The target was the bacterial ribosomal RNA small subunit methyltransferase G, and the starting design was a 71-residue minibinder. Every structure and outcome here was computed, and none rests on a binding measurement.

Target sequence: MTDFSIRLERAAEQMGLRLDDKQRQDILLYLELIQKWNKTYNITAIKDAEQILIQHLFDSLAVIPSLVERYDPQLPLTVLDVGSGGGLPGVVIAICCPQWQVTCVDAVEKKTAFITMVAGRLGLKNLRSKHGRIEDYRSHEADLVISRAFASLRDFANWSGHTLKVGGLLAAMKGHYLADEVADLECNTDWQLSSWQKLQVVDLDAERCLLWISKKD

Starting design: EEYIDLYDPYGNPLYVLAEDAPTSPEDARAFALLYRAQYGMYQYFTPAEKAVLRRFERRRPEVFEEYWDAR

Here is the predicted structure of the unmutated complex.
Amino acid sequence: MTDFSIRLERAAEQMGLRLDDKQRQDILLYLELIQKWNKTYNITAIKDAEQILIQHLFDSLAVIPSLVERYDPQLPLTVLDVGSGGGLPGVVIAICCPQWQVTCVDAVEKKTAFITMVAGRLGLKNLRSKHGRIEDYRSHEADLVISRAFASLRDFANWSGHTLKVGGLLAAMKGHYLADEVADLECNTDWQLSSWQKLQVVDLDAERCLLWISKKD
Amino acid sequence: EEYIDLYDPYGNPLYVLAEDAPTSPEDARAFALLYRAQYGMYQYFTPAEKAVLRRFERRRPEVFEEYWDAR
Repeated sequence: MTDFSIRLERAAEQMGLRLDDKQRQDILLYLELIQKWNKTYNITAIKDAEQILIQHLFDSLAVIPSLVERYDPQLPLTVLDVGSGGGLPGVVIAICCPQWQVTCVDAVEKKTAFITMVAGRLGLKNLRSKHGRIEDYRSHEADLVISRAFASLRDFANWSGHTLKVGGLLAAMKGHYLADEVADLECNTDWQLSSWQKLQVVDLDAERCLLWISKKD
Repeated sequence: EEYIDLYDPYGNPLYVLAEDAPTSPEDARAFALLYRAQYGMYQYFTPAEKAVLRRFERRRPEVFEEYWDAR
């Protein structure tokens, strides 16, 4: 843990992220809170602090450059993280993009309770959690829905797409890009791949990618 | 502790300790379901998917407890 501040700073530099002191401290405190609460609530199956830093935090940070390229971080944005678990990537987005309003939706109450506690401890007024099933979410206000929780792209679109406002996008965090998944989405839903990109997750030698999904014209 | 990178048939990454590595395709499917259950997805599982988890719990109860999020 004593070297994690240096690792975070180096990782941010490699990703081209300019995190201020508070943002870095908030990410490190979030790591500590995950570890602390994981002892009681099983927030994540990953127990090792270094692996939480890499597999969860650097993994989530790796999407931030793609998000801020598409959306100006100084302008308001409404973001849903669906099936957020312990708040990944939603908490990291809220830390990095304080002008964006981030809601983490999860069907497991202990996960949303943890996120509410994190928002309080980090002083994040732009982060909320919602305990509930995504198909029951009644708002149609989101600009962006992001998730790493769904099995298929088709399921992601079918269960989450209704929460977007007109012109809003889905962003799917995946390991492998699979053309068969994209074909299934496009053939069987009103949604289509807009673009996709590989992500380089610092200190992780594994494939990661982000798929941008829009409603068909 | 060392994690191995596995991927489910939908391209999702799975986080499995090397010591817990799956020994069959059905075990690998169980890990994919356990991962999704951690994100509140259990309520969407079919009876066949729930049966995969019940069989995995019977075969590898200590590993199941480590990855299951309903305690």

The binder's first two strands and their connecting loop lay against target Ile46, Gln51 and the loops around Lys174 and Arg208. From its first helix, Tyr39 reached the target's Gly83–Gly85 loop, while nearby Tyr44 met target Trp159. Its third helix rested by target Asn42, Ala45 and Lys111. Each round changed the parent, the best binder so far.

## Round 1: positions 5, 13 and 25

The changes were asparagine in place of Asp5, leucine in place of Pro13 and alanine in place of Pro25. Strand residues Asp5 and Pro13 had touched target Ala206 and Arg208 respectively; helical Pro25 had no steady contact.

Predicted binding was stronger, and this became the parent. Asn5 added a hydrogen bond to target Gln55, Leu13 packed on both Ala206 and Arg208, and Ala25 stayed clear. The strand changes probably mattered most, though neither was tested alone.

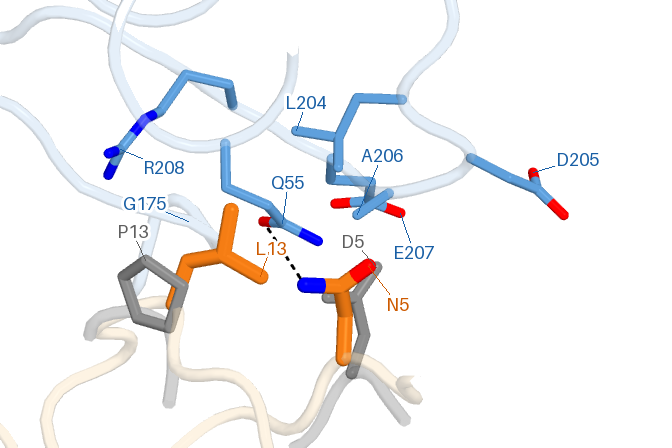
Asn5 and Leu13 near target Gln55, Ala206 and Arg208, with old side chains gray, new ones orange and target residues blue. The close-ups each come from a single predicted structure, whose polar contacts are dashed; the text follows the consensus of the predictions, so the two can differ.

## Round 2: position 7

Consider serine in place of Tyr7, a first-strand residue that packed on target Gly175, His176 and Glu207 and hydrogen-bonded to the Glu207 backbone.

Predicted affinity fell sharply, and the parent stayed. The variant could not be placed reliably, perhaps because serine is too short to span those target loops.

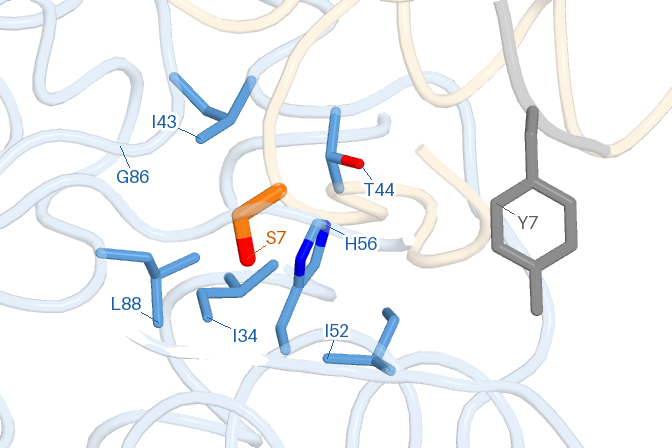
Serine in place of Tyr7, overlaid on the parent's pose, with target Ile43, Thr44 and His56.

## Round 3: positions 38 and 66

This round put valine in place of Gln38 and phenylalanine in place of Glu66. Gln38, in the first helix, had hydrogen-bonded to target Ala45 and, through its backbone, Lys111. Glu66, in the third helix, only grazed Ala45.

In this variant, the modelled bond with the target was far weaker than in the parent, and it was dropped. No dependable pose emerged. Valine cannot make glutamine's side-chain hydrogen bond, but either change could have been responsible.

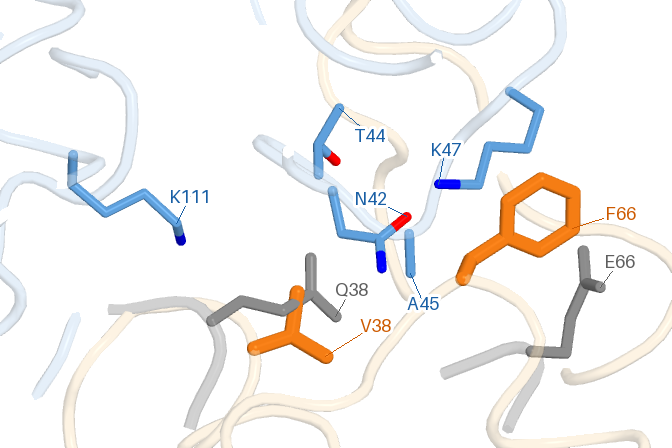
Val38 and Phe66, overlaid on the parent's pose, with target Thr44, Ala45 and Lys111.

## Round 4: positions 12, 36 and 44

Serine went in place of Asn12, methionine in place of Arg36 and tryptophan in place of Tyr44. The old residues had all made hydrogen bonds: Asn12 to target Phe150, Ala151 and Lys174, Arg36 to Ala149, and Tyr44 to Ile134 and Glu135.

Computed binding was much weaker, and none was kept. The pose became uncertain. Disrupted polar contacts were a plausible cause, but no single change could be blamed.

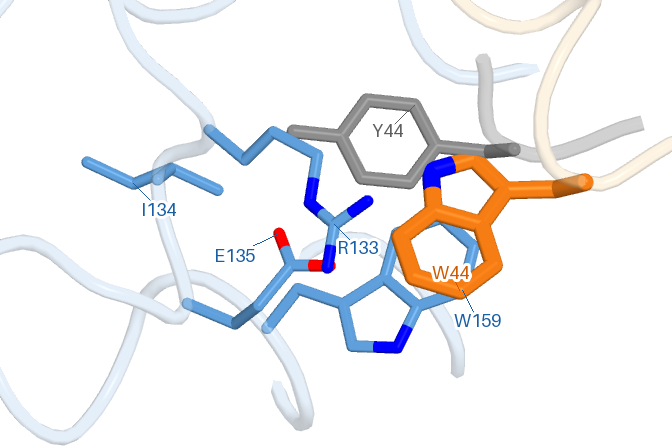
Tryptophan in place of Tyr44, with target Arg133, Ile134, Glu135 and Trp159.

## Round 5: position 38

Consider glutamate in place of Gln38, whose side chain lay on target Ala45 and hydrogen-bonded to its backbone.

Expected affinity rose, making this the parent. Glu38 kept the hydrogen bonds to target Ala45 and Lys111, and also packed on and hydrogen-bonded to Thr44. A carboxylate, with both oxygens able to accept hydrogen bonds, seemed to suit this loop better than an amide.

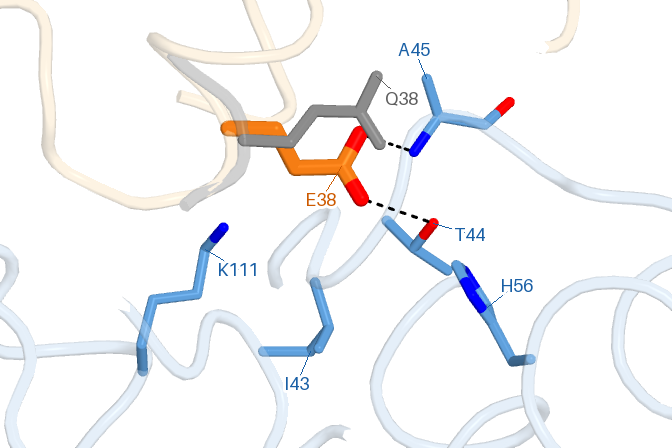
Glutamate in place of Gln38, with target Thr44, Ala45 and Lys111.

## Round 6: position 43

The change was leucine in place of Gln43, a loop residue hydrogen-bonded to target Arg133.

The variant's predicted hold on the target was far weaker than the parent's, so it was discarded. Leu43 packed on target Ala107 and bonded to Arg133 through its backbone. A polar side chain may be preferable beside that arginine, though the contacts hardly explained so large a loss.

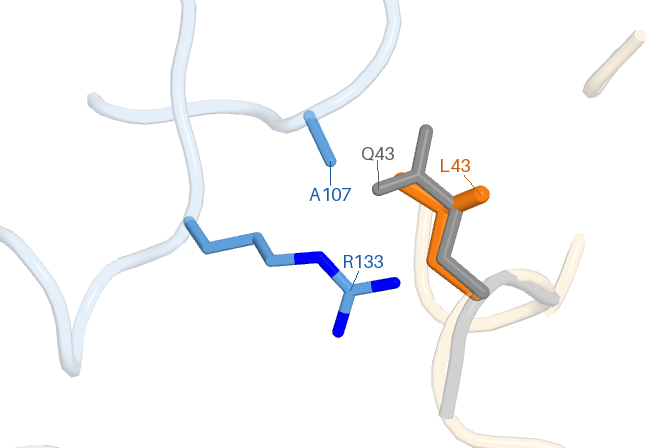
Leucine in place of Gln43, with target Ala107 and Arg133.

## Round 7: position 13

This round tried tryptophan in place of Leu13, which rested on target Ala206 and Arg208.

Predicted binding was about the same, and leucine stayed. Trp13 reached target Asp59, Arg148, Met173 and Lys174, keeping Arg208 but leaving Ala206. There was apparently room for a large ring, although covering charged groups may have offset the extra packing.

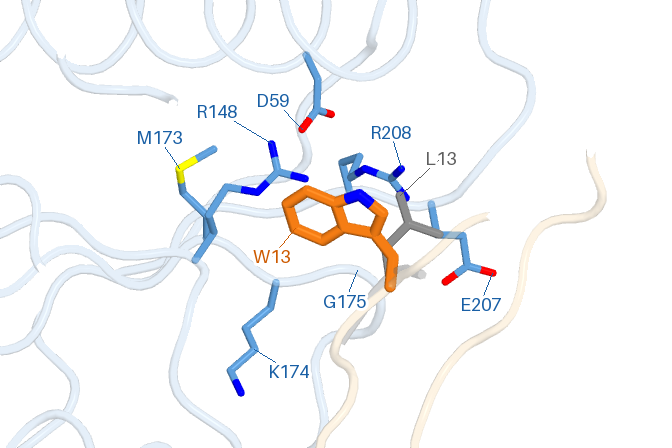
Tryptophan in place of Leu13, with target Asp59, Arg148, Met173, Lys174 and Arg208.

## Round 8: position 38

Consider alanine in place of Glu38, whose side chain engaged target Thr44 and Ala45.

Modelled affinity dropped steeply, and the parent stood. Only the binder's backbone hydrogen bond to target Lys111 survived at this position, suggesting that the carboxylate had supplied the important contacts.

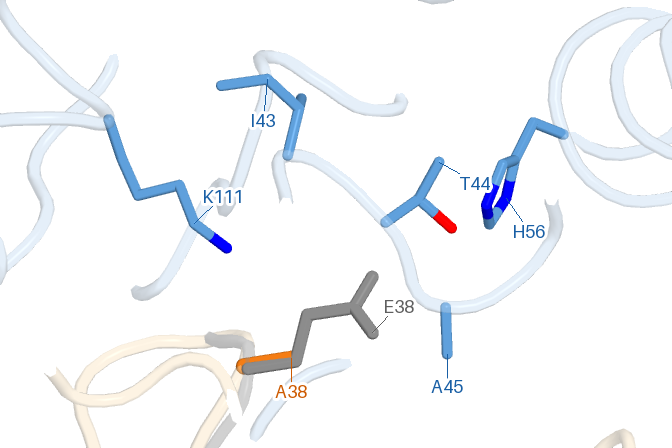
Alanine in place of Glu38, with target Thr44, Ala45 and Lys111.

## Round 9: positions 13 and 67

The changes were tyrosine in place of Leu13, which touched target Ala206 and Arg208, and leucine in place of Tyr67, which lay on target Ala45 from the third helix.

The computed bond was about as strong as in the parent, and neither was adopted. Tyr13 hydrogen-bonded to target Asp59 and packed on Lys174, Gly175 and Arg208, while Leu67 scarcely reached Ala45. Both changes may have been neutral, or their effects may have cancelled.

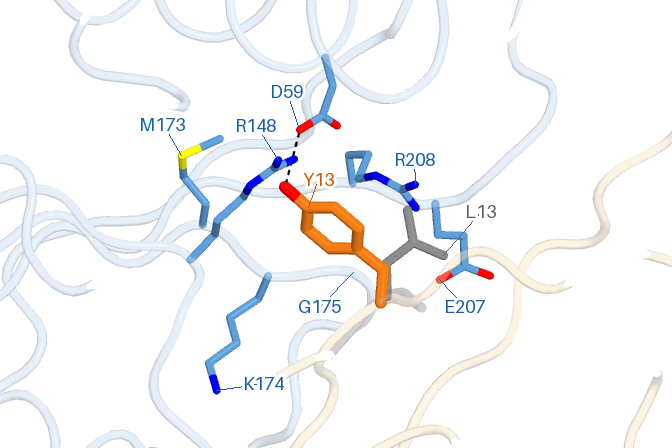
Tyrosine in place of Leu13, with target Asp59, Lys174, Gly175 and Arg208.

## Round 10: positions 1 and 66

Methionine went in place of Glu1, which brushed target Asp48 and Gln51, and tyrosine in place of Glu66, which had no lasting contact.

Predicted binding was stronger, and both entered the parent. Met1 packed on target Lys47 and Asp48; Tyr66 packed on Lys47 and hydrogen-bonded to the Ala45 backbone. Covering the lysine's hydrocarbon stem and removing a negative charge near Asp48 may have helped, but the changes were not separated.

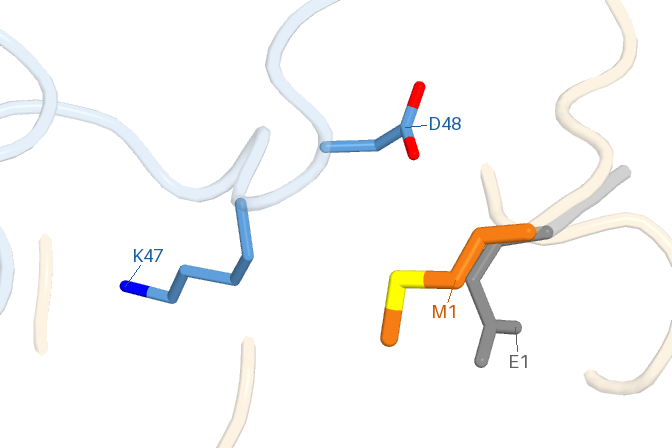
Methionine in place of Glu1, with target Lys47 and Asp48.

## Round 11: positions 3 and 39

Consider alanine in place of Tyr3 and isoleucine in place of Tyr39. Tyr3 had packed on target Ile46 and Gln51 and bonded to the Lys47 backbone. Tyr39 had covered target Gly83–Gly85 and Ala149 and hydrogen-bonded to Arg148.

Expected affinity was lowered, and both tyrosines stayed. Ala3 touched only target Gln51, and Ile39 only Gly85 and Ala149. Each lost the reach of a ring and a hydrogen bond, so either could account for the decline.

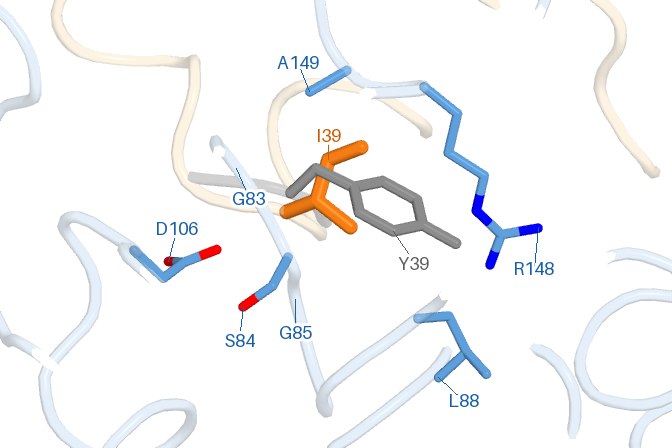
Isoleucine in place of Tyr39, with target Gly83, Ser84, Gly85, Arg148 and Ala149.

## Round 12: position 70

The change was leucine in place of Ala70, which packed on target Thr44 and Ala45 from the third helix and made a backbone hydrogen bond to Lys111.

The modelled bond was weaker than in the parent, which was retained. Leu70 kept those contacts and added target Asn42, but binder Asp69 lost its packing there. The extra bulk may have nudged the helix from a snug fit.

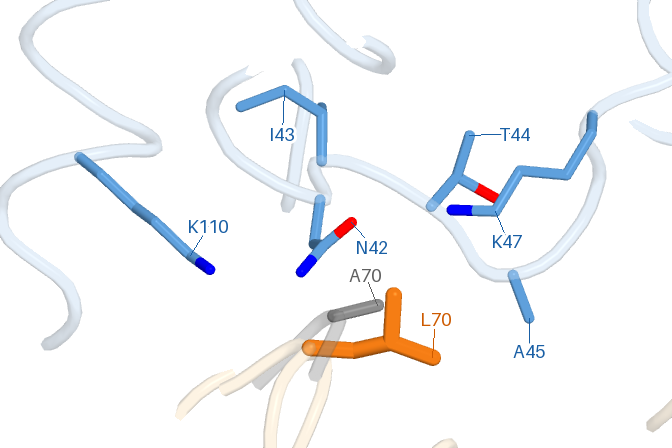
Leucine in place of Ala70, with target Asn42, Thr44 and Ala45.

## Round 13: position 25

This round put proline in place of Ala25, restoring the starting residue at a first-helix position with no steady target contact.

Predicted binding was essentially unchanged, and alanine stayed. Pro25 also stood clear of the target, supporting the idea that the gain in round 1 came from the strands.

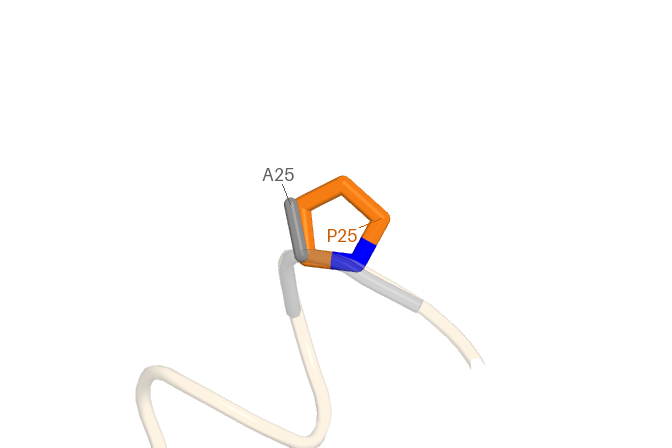
Proline in place of Ala25, with no target residue near enough to draw.

## Round 14: position 38

Consider glutamine in place of Glu38, exchanging the carboxylate bonded to target Thr44 and Ala45 for the original amide.

Computed affinity was greatly lowered, and glutamate stayed. Gln38 held target Ala45 and Lys111 but lost Thr44, and binder Asn5 lost its bond to target Gln55. New salt bridges from binder Asp69 to target Lys110 and Lys111 did not compensate. Since the side chains are similar in size, charge or hydrogen bonding probably made the difference.

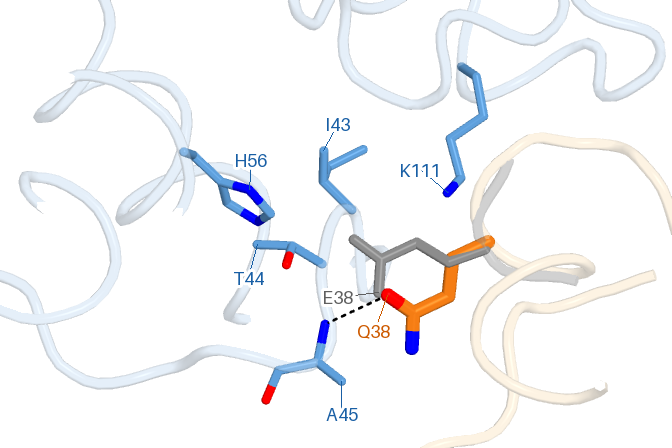
Glutamine in place of Glu38, with target Thr44, Ala45 and Lys111.

## Round 15: position 38

The change was proline in place of Glu38, the first-helix residue facing target Thr44 and Ala45.

The predicted bond was far weaker than in the parent, and the variant was set aside. Like alanine, Pro38 kept only its backbone bond to target Lys111. Proline may also have strained the helix, but the missing carboxylate was the likelier common cause.

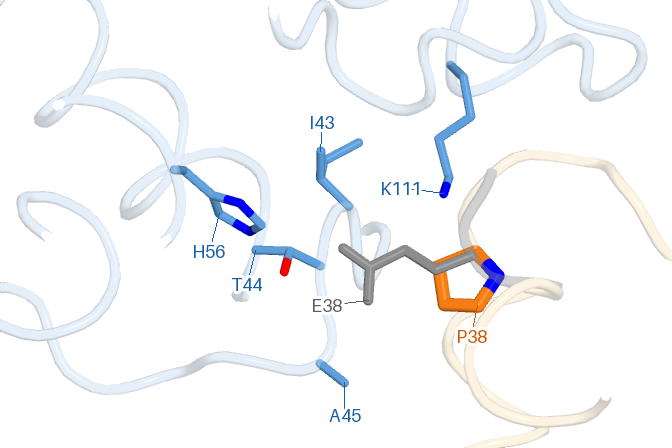
Proline in place of Glu38, with target Thr44, Ala45 and Lys111.

## Round 16: positions 7 and 13

Lysine went in place of Tyr7, which lay across target Gly175, His176 and Glu207, and serine in place of Leu13, which met target Ala206 and Arg208.

Modelled binding was weaker, and neither was kept. Lys7 packed only on target His176, Ser13 made only glancing contact, and binder Tyr3 and Asn5 lost hydrogen bonds. Reduced packing probably loosened the strands, though each change's share was unknown.

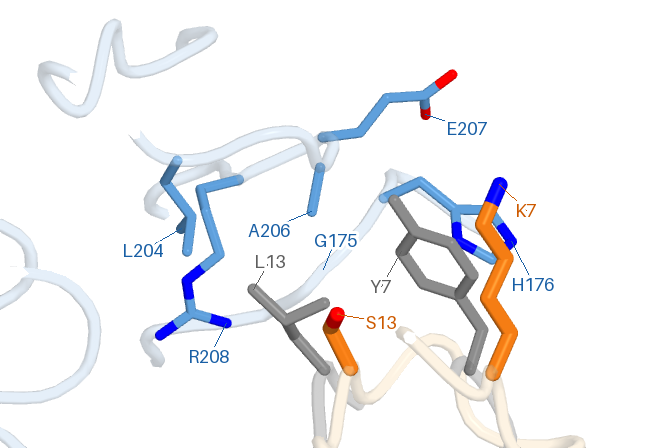
Lys7 and Ser13, with target Gly175, His176, Ala206, Glu207 and Arg208.

## Round 17: position 35

Consider phenylalanine in place of Tyr35, a first-helix residue that only skimmed target Arg148.

Predicted affinity was neither clearly raised nor lowered, so the parent stood. Phe35 made no steady target contact, suggesting that the hydroxyl had contributed little.

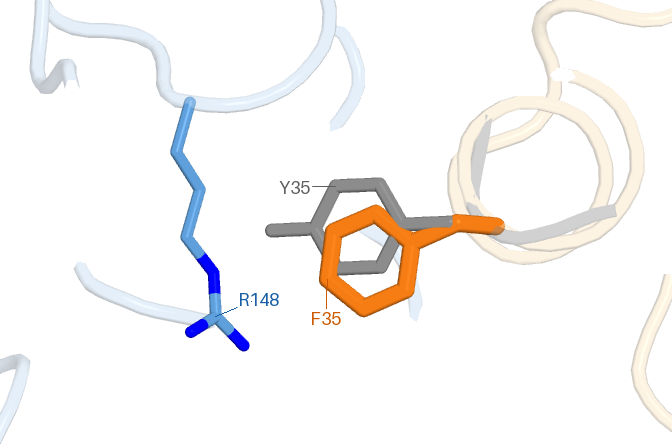
Phenylalanine in place of Tyr35, with target Arg148.

## Round 18: position 10

The change was arginine in place of Tyr10, which packed on target Ala151, Ser152 and Glu181 from the loop between the strands and made a backbone hydrogen bond to Lys174.

The computed bond was weaker than in the parent, and tyrosine stayed. Arg10 kept those contacts and added a salt bridge to target Glu181, but binder Asn12 lost its bond to the Phe150 backbone. The rigid ring may have supported the loop better than a flexible, charged chain.

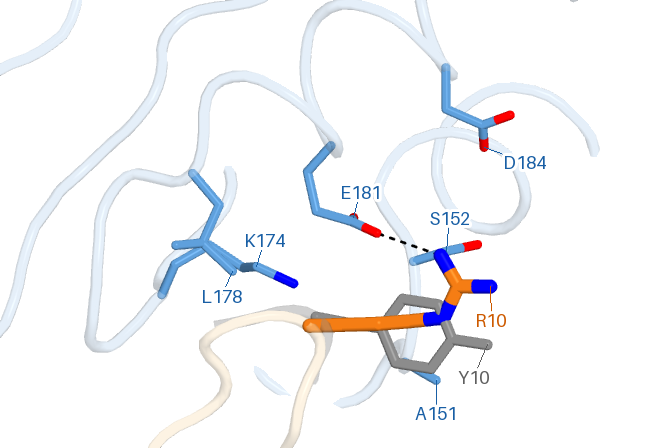
Arginine in place of Tyr10, with target Ala151, Ser152, Lys174 and Glu181.

## The resulting design

The best design came from round 10 and carried Met1, Asn5, Leu13, Ala25, Glu38 and Tyr66. It was predicted to bind far better than the starting design, with a confidently modelled interface.

Final sequence: MEYINLYDPYGNLLYVLAEDAPTSAEDARAFALLYRAEYGMYQYFTPAEKAVLRRFERRRPEVFEYYWDAR

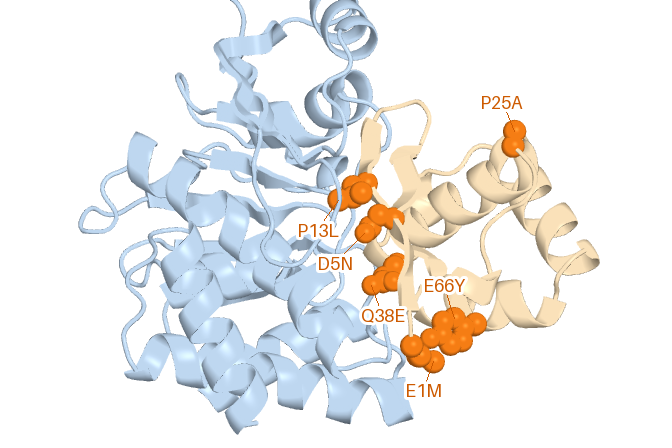
The whole complex, with the target pale blue, the binder pale orange and side chains that differ from the start as orange spheres.

The predictions most clearly favored glutamate at binder position 38, bonded to target Thr44 and Ala45; glutamine, alanine and proline were poor substitutes. They also favored tyrosine at 7 across the target's His176 and Glu207 loops, tyrosine at 10 against Ala151 and Glu181, glutamine over leucine at 43 beside Arg133, and a small residue at 70.

Evidence from combined changes was less specific. It supported keeping binder Tyr3, Asn12, Arg36, Tyr39 and Tyr44, pairing Met1 with Tyr66 around target Lys47, and pairing Asn5 with Leu13 near target Ala206. Position 13 also accepted aromatic rings, and the changes at 25 and 35 mattered little.

Overall, the predictions favored side chains that both pack and hydrogen-bond along the target's loops. They argued against shortening the interface tyrosines, adding bulk at position 70, or assuming that an extra contact or salt bridge would strengthen binding.